Nanobody mutations against a STAS/SEC14 domain-containing protein

The site on this STAS/SEC14 domain-containing protein from Hyphomicrobiales mixes aromatic and aliphatic side chains with charged ones. A binder has to cover the oily surface without burying charges unpaired. All structures and binding effects here are computed predictions, not measurements.

Target sequence: MTLGPNFDLSSWPIARYQMPAHVPDDMAQASIAEFDALLARNQRFVLVFHGPEMPKDSKHFMKLYRDWFKRTRATQQRLCAGGIRIEPDARRRTSFAVKALSLANKVFLPYPYRVVANDSDALTQARAWLKD

Starting nanobody: QVQLVESGGGLVQAGGSLRLSCAASGFTFSDRVMAWYRQAPGKEREWVAAIIWSNGSTRYADSVKGRFTISRDNAKNTVYLQMNSLKPEDTAVYYCNVFRYVGPFIGDQYWGQGTQVTVSA

The two are predicted to dock like this:
């Protein structure tokens, strides 16, 4: 079962999201529907993020995602055990680690957030969160 | 229209102090993060300090912790970076940045033009 082209659930309860380089305006609602379908599973999971931090020229999608995130915050807090970004470049990873520290502020995310160097470290962290 | 204007850069001897200002306009601040970044010649732009506008919480890179202080003035829509005990390795162009988190992603990011800080040995 797939939520859409941007999610890979083959390692469920680890849900992998690939941020596309661009989300056309006429695809923005369908892209948000993938996230709605994720939450509709009503099962605990960890998110692993791939791809760029922000899609280019995709302001409509980003507005819809912001609105979706606010609307579903409580559900995410209940279902999402954590979020992980994989960044192999050590210099970029240092920058992401600092951003992750800011994101750990409860104002921004309803779950813990980590930046790791590779998939093996991501799986280790995800499994640790899922044991809780 | 979003505008960020940095000022306060200059040449200073090691051990000295500078105060950078970033005057901001053209957006609602309530869910924003204001930050300072710097870029030394031949290096990637790196984060220095951040302030969460809504609650005033601050964060610092390890390399500047204890020496630099970020603050805000709500009435003037201005963010400051007080830099004390400056070292030659602090030499860089300093950029003001504003953004919001959209979940774990960045949204509505804007940069200033930068202000040069040069710390002589």
């Amino acid at each position: 079962m797939t939520l859409g082209p941007n999610f890979d659930l083959s390692s469920w309860p680890i849900a992998r999201y690939q941020m596309p380089a661009h989300v056309p305006d006429d695809m923005a609602q369908a892209s948000i529907a993938e996230f709605d379908a994720l939450l509709a599973r009503n099962q605990r999971f960890v998110l692993v993020f791939h791809g760029p931090e922000m899609p280019k020229d995709s302001k409509h999608f980003m507005k819809l995602y912001r609105d979706w995130f606010k609307r579903t915050r409580a559900t995410q807090q209940r279902l999402c055990a954590g979020g992980i970004r994989i960044e192999p470049d050590a210099r970029r990873r240092t920058s992401f680690a600092v951003k992750a520290l800011s994101l750990a502020n409860k104002v921004f995310l309803p779950y813990p957030y980590r930046v790791v160097a590779n998939d093996s470290d991501a799986l280790t962290q995800a499994r640790a969160w899922l044991k809780d | 229209q979003v505008q960020l204007v940095e000022s306060g850069g200059g040449l200073v001897q090691a051990g000295g102090s500078l105060r950078l200002s970033c005057a901001a306009s053209g957006f609602t601040f309530s869910d924003r993060v204001m930050a300072w970044y710097r870029q030394a010649p031949g290096k990637e732009r790196e984060w220095v300090a951040a302030i969460i506008w809504s609650n005033g919480s601050t964060r610092y890179a390890d390399s500047v912790k204890g020496r630099f202080t970020i603050s805000r003035d709500n009435a003037k829509n201005t963010v400051y970076l007080q830099m004390n005990s400056l070292k030659p390795e602090d030499t860089a162009v300093y950029y003001c940045n504003v953004f919001r988190y959209v979940g774990p992603f960045i949204g509505d990011q804007y940069w200033g033009q930068g202000t040069q800080v040069t710390v002589s040995a």

Numbering is sequential along each chain, with no antibody scheme. Each variant is compared with the template, the best design so far. Initially, the binder's CDR3 loop makes most contacts, while its Asp31 forms a salt bridge with target Arg66.

With phenylalanine in place of the binder's CDR3 Tyr101, predicted binding is preserved. The ring still rests against target Phe108 and adds target Ala100 and Leu101, so the hydroxyl appears dispensable. The template stays.

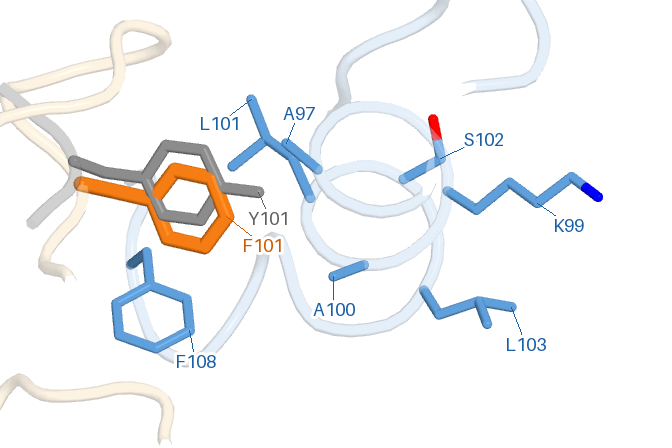
Phenylalanine in place of Tyr101 near target Leu101 and Phe108, with the old side chain gray, the new one orange and target residues blue. In every panel, a dashed line is a polar contact in that particular model; the discussion ignores those that don't recur across predictions.

With serine in place of the binder's CDR3 Gly103, the modelled hold on the target is weaker. Glycine only grazes target Tyr65, Phe69 and Leu109, and the serine variant cannot be placed reliably. Even a small side chain may crowd this spot.

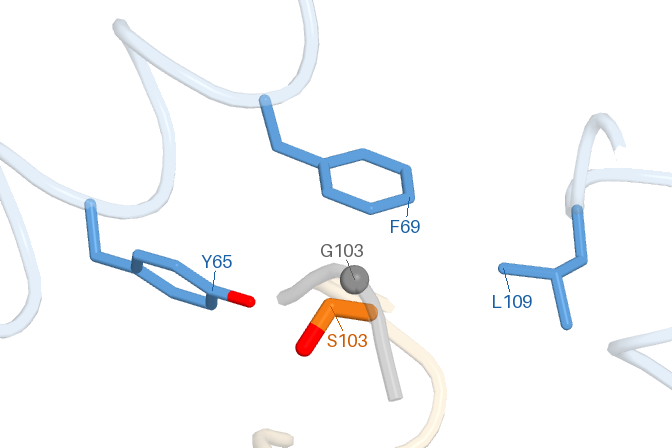
Serine in place of Gly103, with target Tyr65, Phe69 and Leu109.

Per the model, methionine in place of the binder's Tyr101 probably leaves recognition intact. It keeps the contact with target Phe108 and reaches target Leu101 and Ala104, suggesting that a flexible hydrophobic chain can stand in for a ring. The template stays.

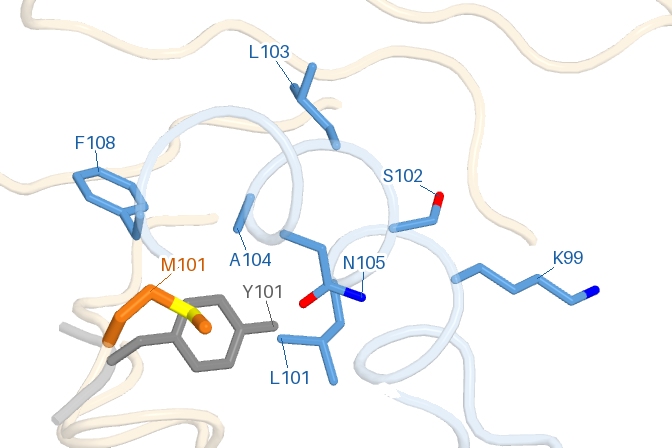
Methionine in place of Tyr101, with target Leu101, Ala104 and Phe108.

The variant with aspartate in place of the binder's Tyr101 loses predicted strength against the template. The residue leaves target Phe108 for a salt bridge with target Arg66. The binder moves, and its Val102 loses target Tyr65 and Arg66. The ion pair apparently cannot repay the lost packing.

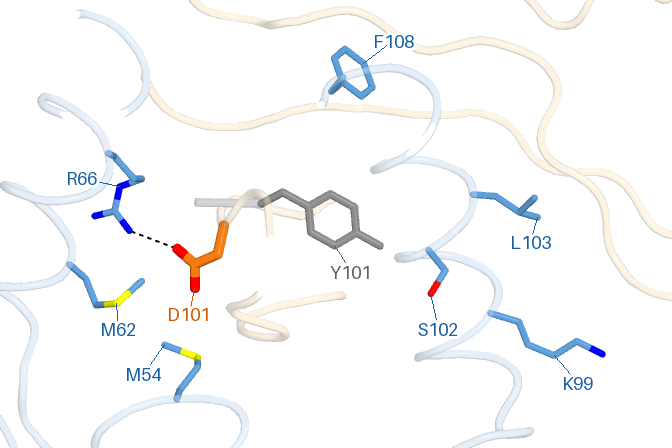
Aspartate in place of Tyr101, with target Arg66 and Phe108.

Relative to the template, glycine in place of the binder's Tyr101 weakens the computed association. Little contact with target Phe108 remains at this position, and the binder resettles, its Pro104 leaving target Leu109 and Tyr113. The missing bulk probably helped seat the loop.

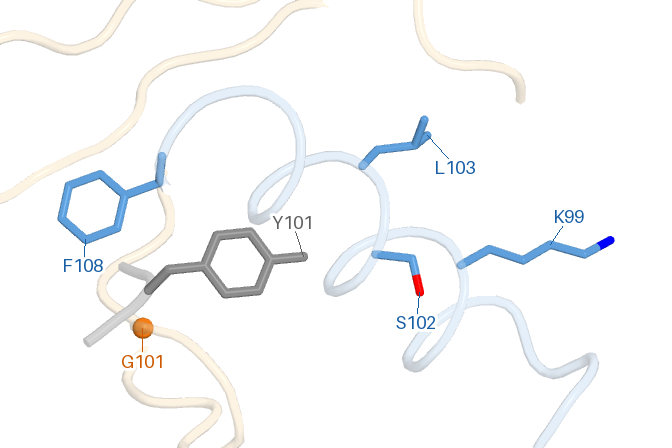
Glycine in place of Tyr101, with target Leu103 and Phe108.

My read on isoleucine in place of the binder's Gly103 is a probable loss in predicted affinity. Glycine's light contacts give way to no dependable arrangement, as with serine. Since polar and oily replacements both suffer, the position likely needs glycine's small size or backbone freedom.

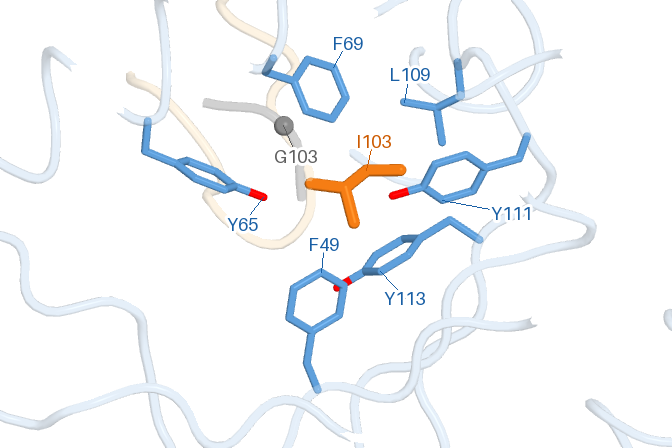
Isoleucine in place of Gly103, with target Tyr65, Phe69 and Leu109.

Predicted binding is impaired with glutamate in place of the binder's Tyr101. Like tyrosine, it lies against target Phe108, but the binder repositions. Taken together, the variants here suggest a need for a sizeable, uncharged side chain.

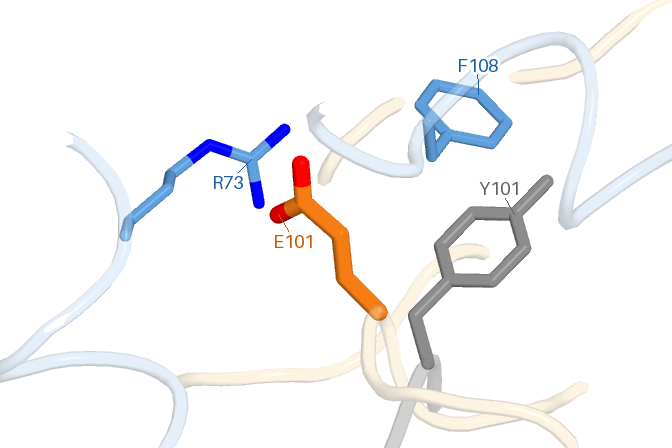
Glutamate in place of Tyr101, with target Arg73 and Phe108 and the old binder superimposed on the new pose.

With glutamate in place of the binder's CDR3 Gln109, the modelled hold is stronger. Glutamine has no lasting target contact, whereas glutamate lies along target Lys99 and forms a salt bridge with it. The binder reorients, bringing its Phe99 against that lysine and its framework Tyr37 against target Val98. The charge pair plausibly anchors this arrangement, and the variant becomes the template.

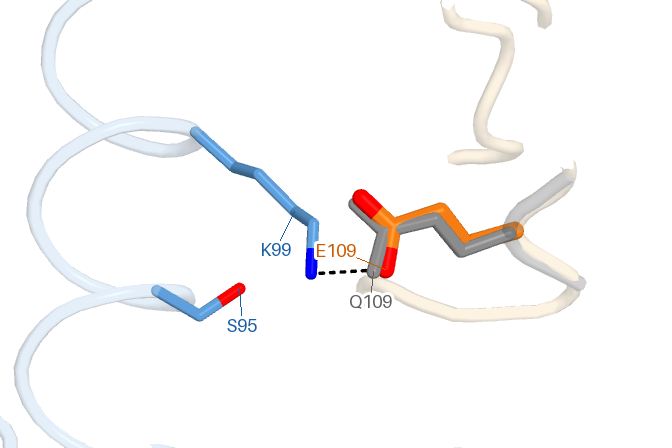
Glutamate in place of Gln109, with target Ser95 and Lys99 and the old binder superimposed on the new pose.

Per the model, proline in place of the binder's CDR3 Val102 probably impairs recognition severely. Valine nestles against Met62, Tyr65 and Arg66 on a target helix, while the proline variant finds no trustworthy placement. Proline restricts the backbone and removes an amide hydrogen, which may distort the loop.

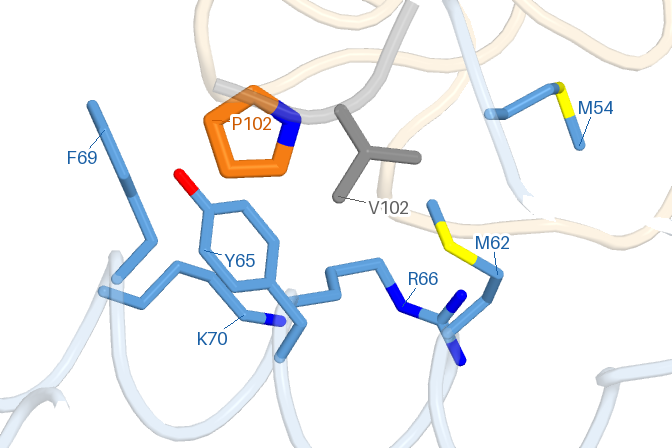
Proline in place of Val102, with target Met62, Tyr65 and Arg66.

The variant with isoleucine in place of the binder's CDR3 Arg100 loses computed strength. Arginine contacts target Met54, though it sits near the like charge of target Arg66. Isoleucine removes that repulsion but gives up Met54, and the binder shifts, its Tyr37 and Trp47 leaving target Val98. Arginine's packing may outweigh its electrostatic cost.

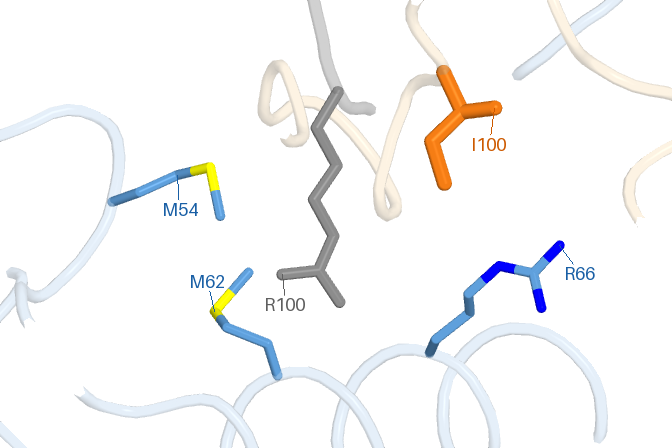
Isoleucine in place of Arg100, with target Met54 and Arg66.

Asparagine in place of the binder's CDR1 Asp31 does not appreciably alter the predicted association. The salt bridge to target Arg66 dwindles to a glancing contact, so this pair seems to add little, perhaps because water competes for both charges. The template keeps aspartate.

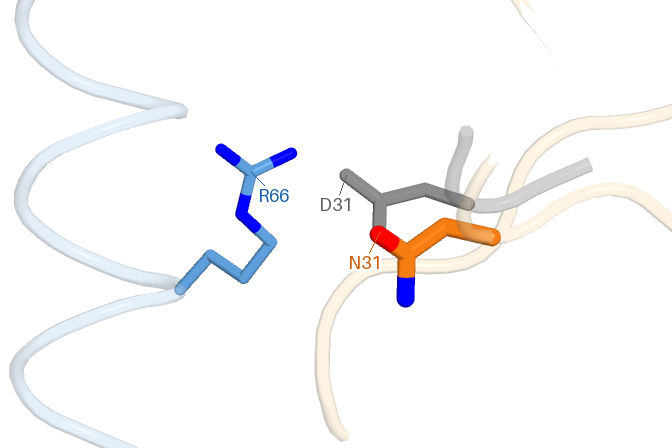
Asparagine in place of Asp31, with target Arg66.

My read on serine in place of the binder's CDR3 Gly107 is a likely drop in modelled affinity. Glycine skims target Glu53 and Met54, and serine skims target Met54 and Met62. Those faint contacts explain little, but the binder moves and its framework again loses target Val98.

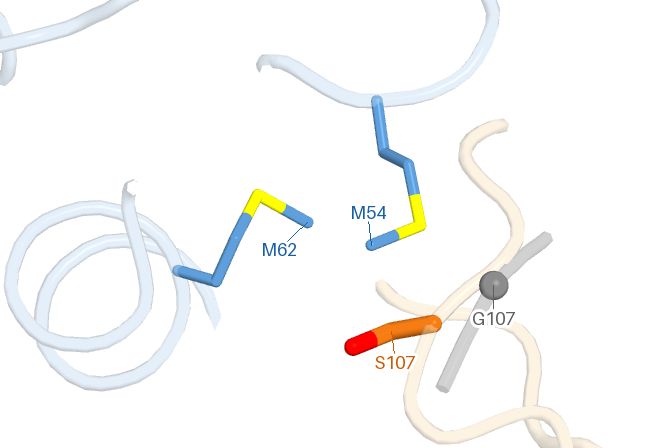
Serine in place of Gly107, with target Met54 and Met62 and the old binder superimposed on the new pose.

Computed binding is impaired with tyrosine in place of the binder's Gly107. Tyrosine gains a hydrogen bond to target Arg66, yet the displaced binder loses its framework contacts with target Val98, and its Phe99 leaves target Lys99. As with serine, glycine may be needed for the loop's shape.

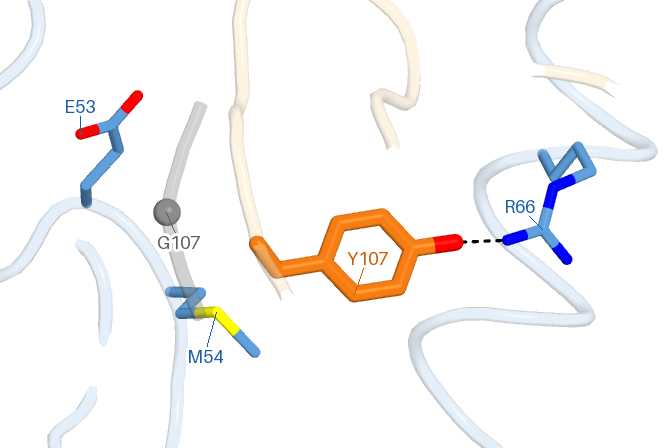
Tyrosine in place of Gly107, with target Glu53, Met54 and Arg66.

With tyrosine in place of the binder's Arg100, the predicted hold is weaker. Like isoleucine, the ring gives up target Met54 and only brushes target Arg66, while the binder slips off target Val98. Arginine's long, flexible chain may fit where neither replacement does.

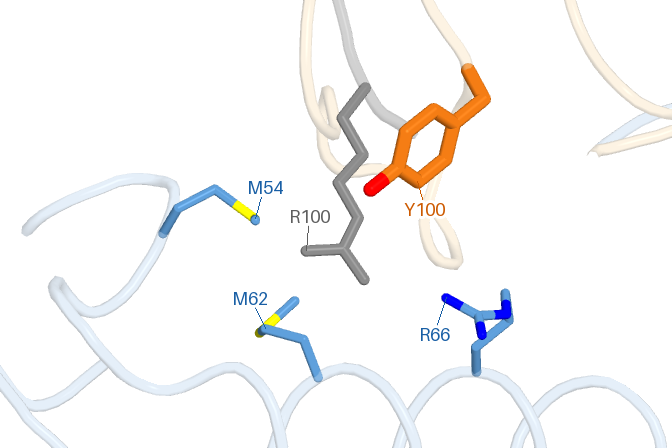
Tyrosine in place of Arg100, with target Met54 and Arg66.

Per the model, leucine in place of the binder's CDR2 Ile52 probably leaves recognition intact. The residue trades target Leu103 for target Phe108, one hydrophobic partner for another, apparently an even exchange. The template keeps isoleucine.

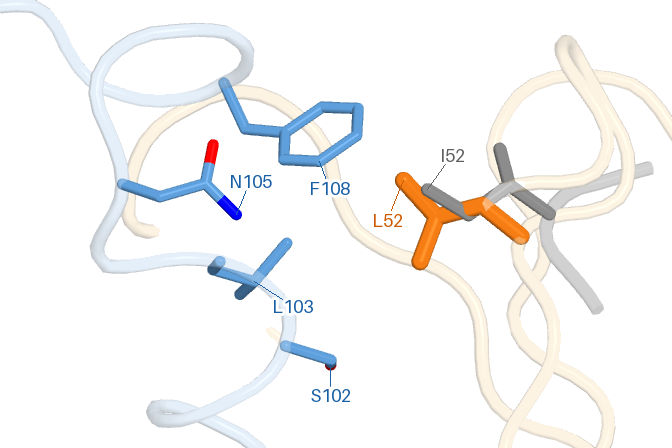
Leucine in place of Ile52, with target Leu103 and Phe108.

The variant with alanine in place of the binder's CDR3 Pro104 gains predicted strength. Proline contacts target Phe49, Tyr65, Phe69, Leu109 and Tyr113. Alanine keeps the packing with Phe49 and makes a backbone hydrogen bond to Tyr65, possibly through the amide hydrogen that proline lacks. Elsewhere, binder Arg59 gains a hydrogen bond to the backbone of target Leu101. These bonds may outweigh the lost packing, and the variant becomes the template.

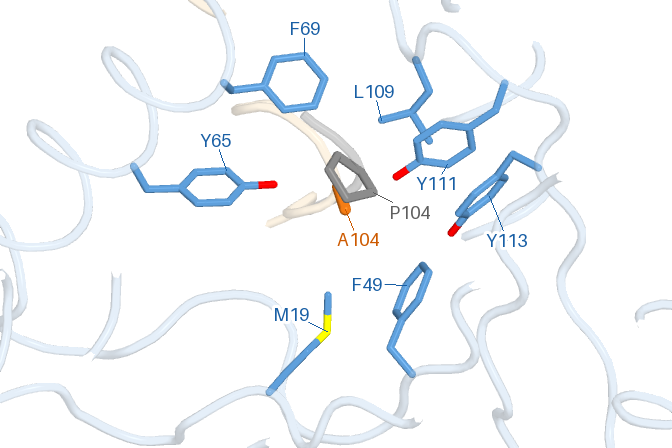
Alanine in place of Pro104, with target Phe49, Tyr65 and Phe69.

The best design overall carries glutamate in place of Gln109 and alanine in place of Pro104. It is predicted to bind far better than the starting nanobody, with a confidently modelled interface.

Final nanobody: QVQLVESGGGLVQAGGSLRLSCAASGFTFSDRVMAWYRQAPGKEREWVAAIIWSNGSTRYADSVKGRFTISRDNAKNTVYLQMNSLKPEDTAVYYCNVFRYVGAFIGDEYWGQGTQVTVSA

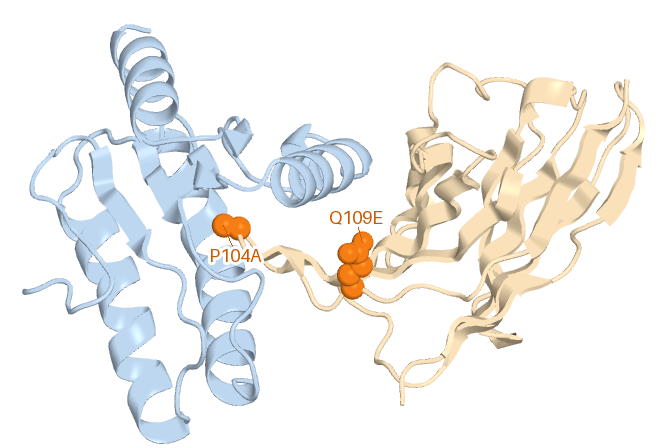
The final complex, with the target pale blue, the binder pale orange and side chains that differ from the start as orange spheres.

For this target, the predictions favor a hydrophobic CDR3 supported by well-placed polar bonds. Binder Val102 lies on the helix bearing target Met62, Tyr65 and Arg66, and binder Phe105 fills a hydrophobic patch including target Met19, Phe61 and Tyr65. Binder Tyr37 and Trp47 cover target Val98, while binder Ile52 and Tyr101 meet target Leu103.

In the binder, they favor an acid at 109 facing target Lys99, alanine over proline at 104, arginine at 100 and glycine at 103 and 107. Position 101 accepts tyrosine, phenylalanine or methionine, as tested in the starting design, while 52 accepts leucine and 31 can lose its charge. They disfavor proline at 102, acids or glycine at 101, and new polar bonds that cost the surrounding packing.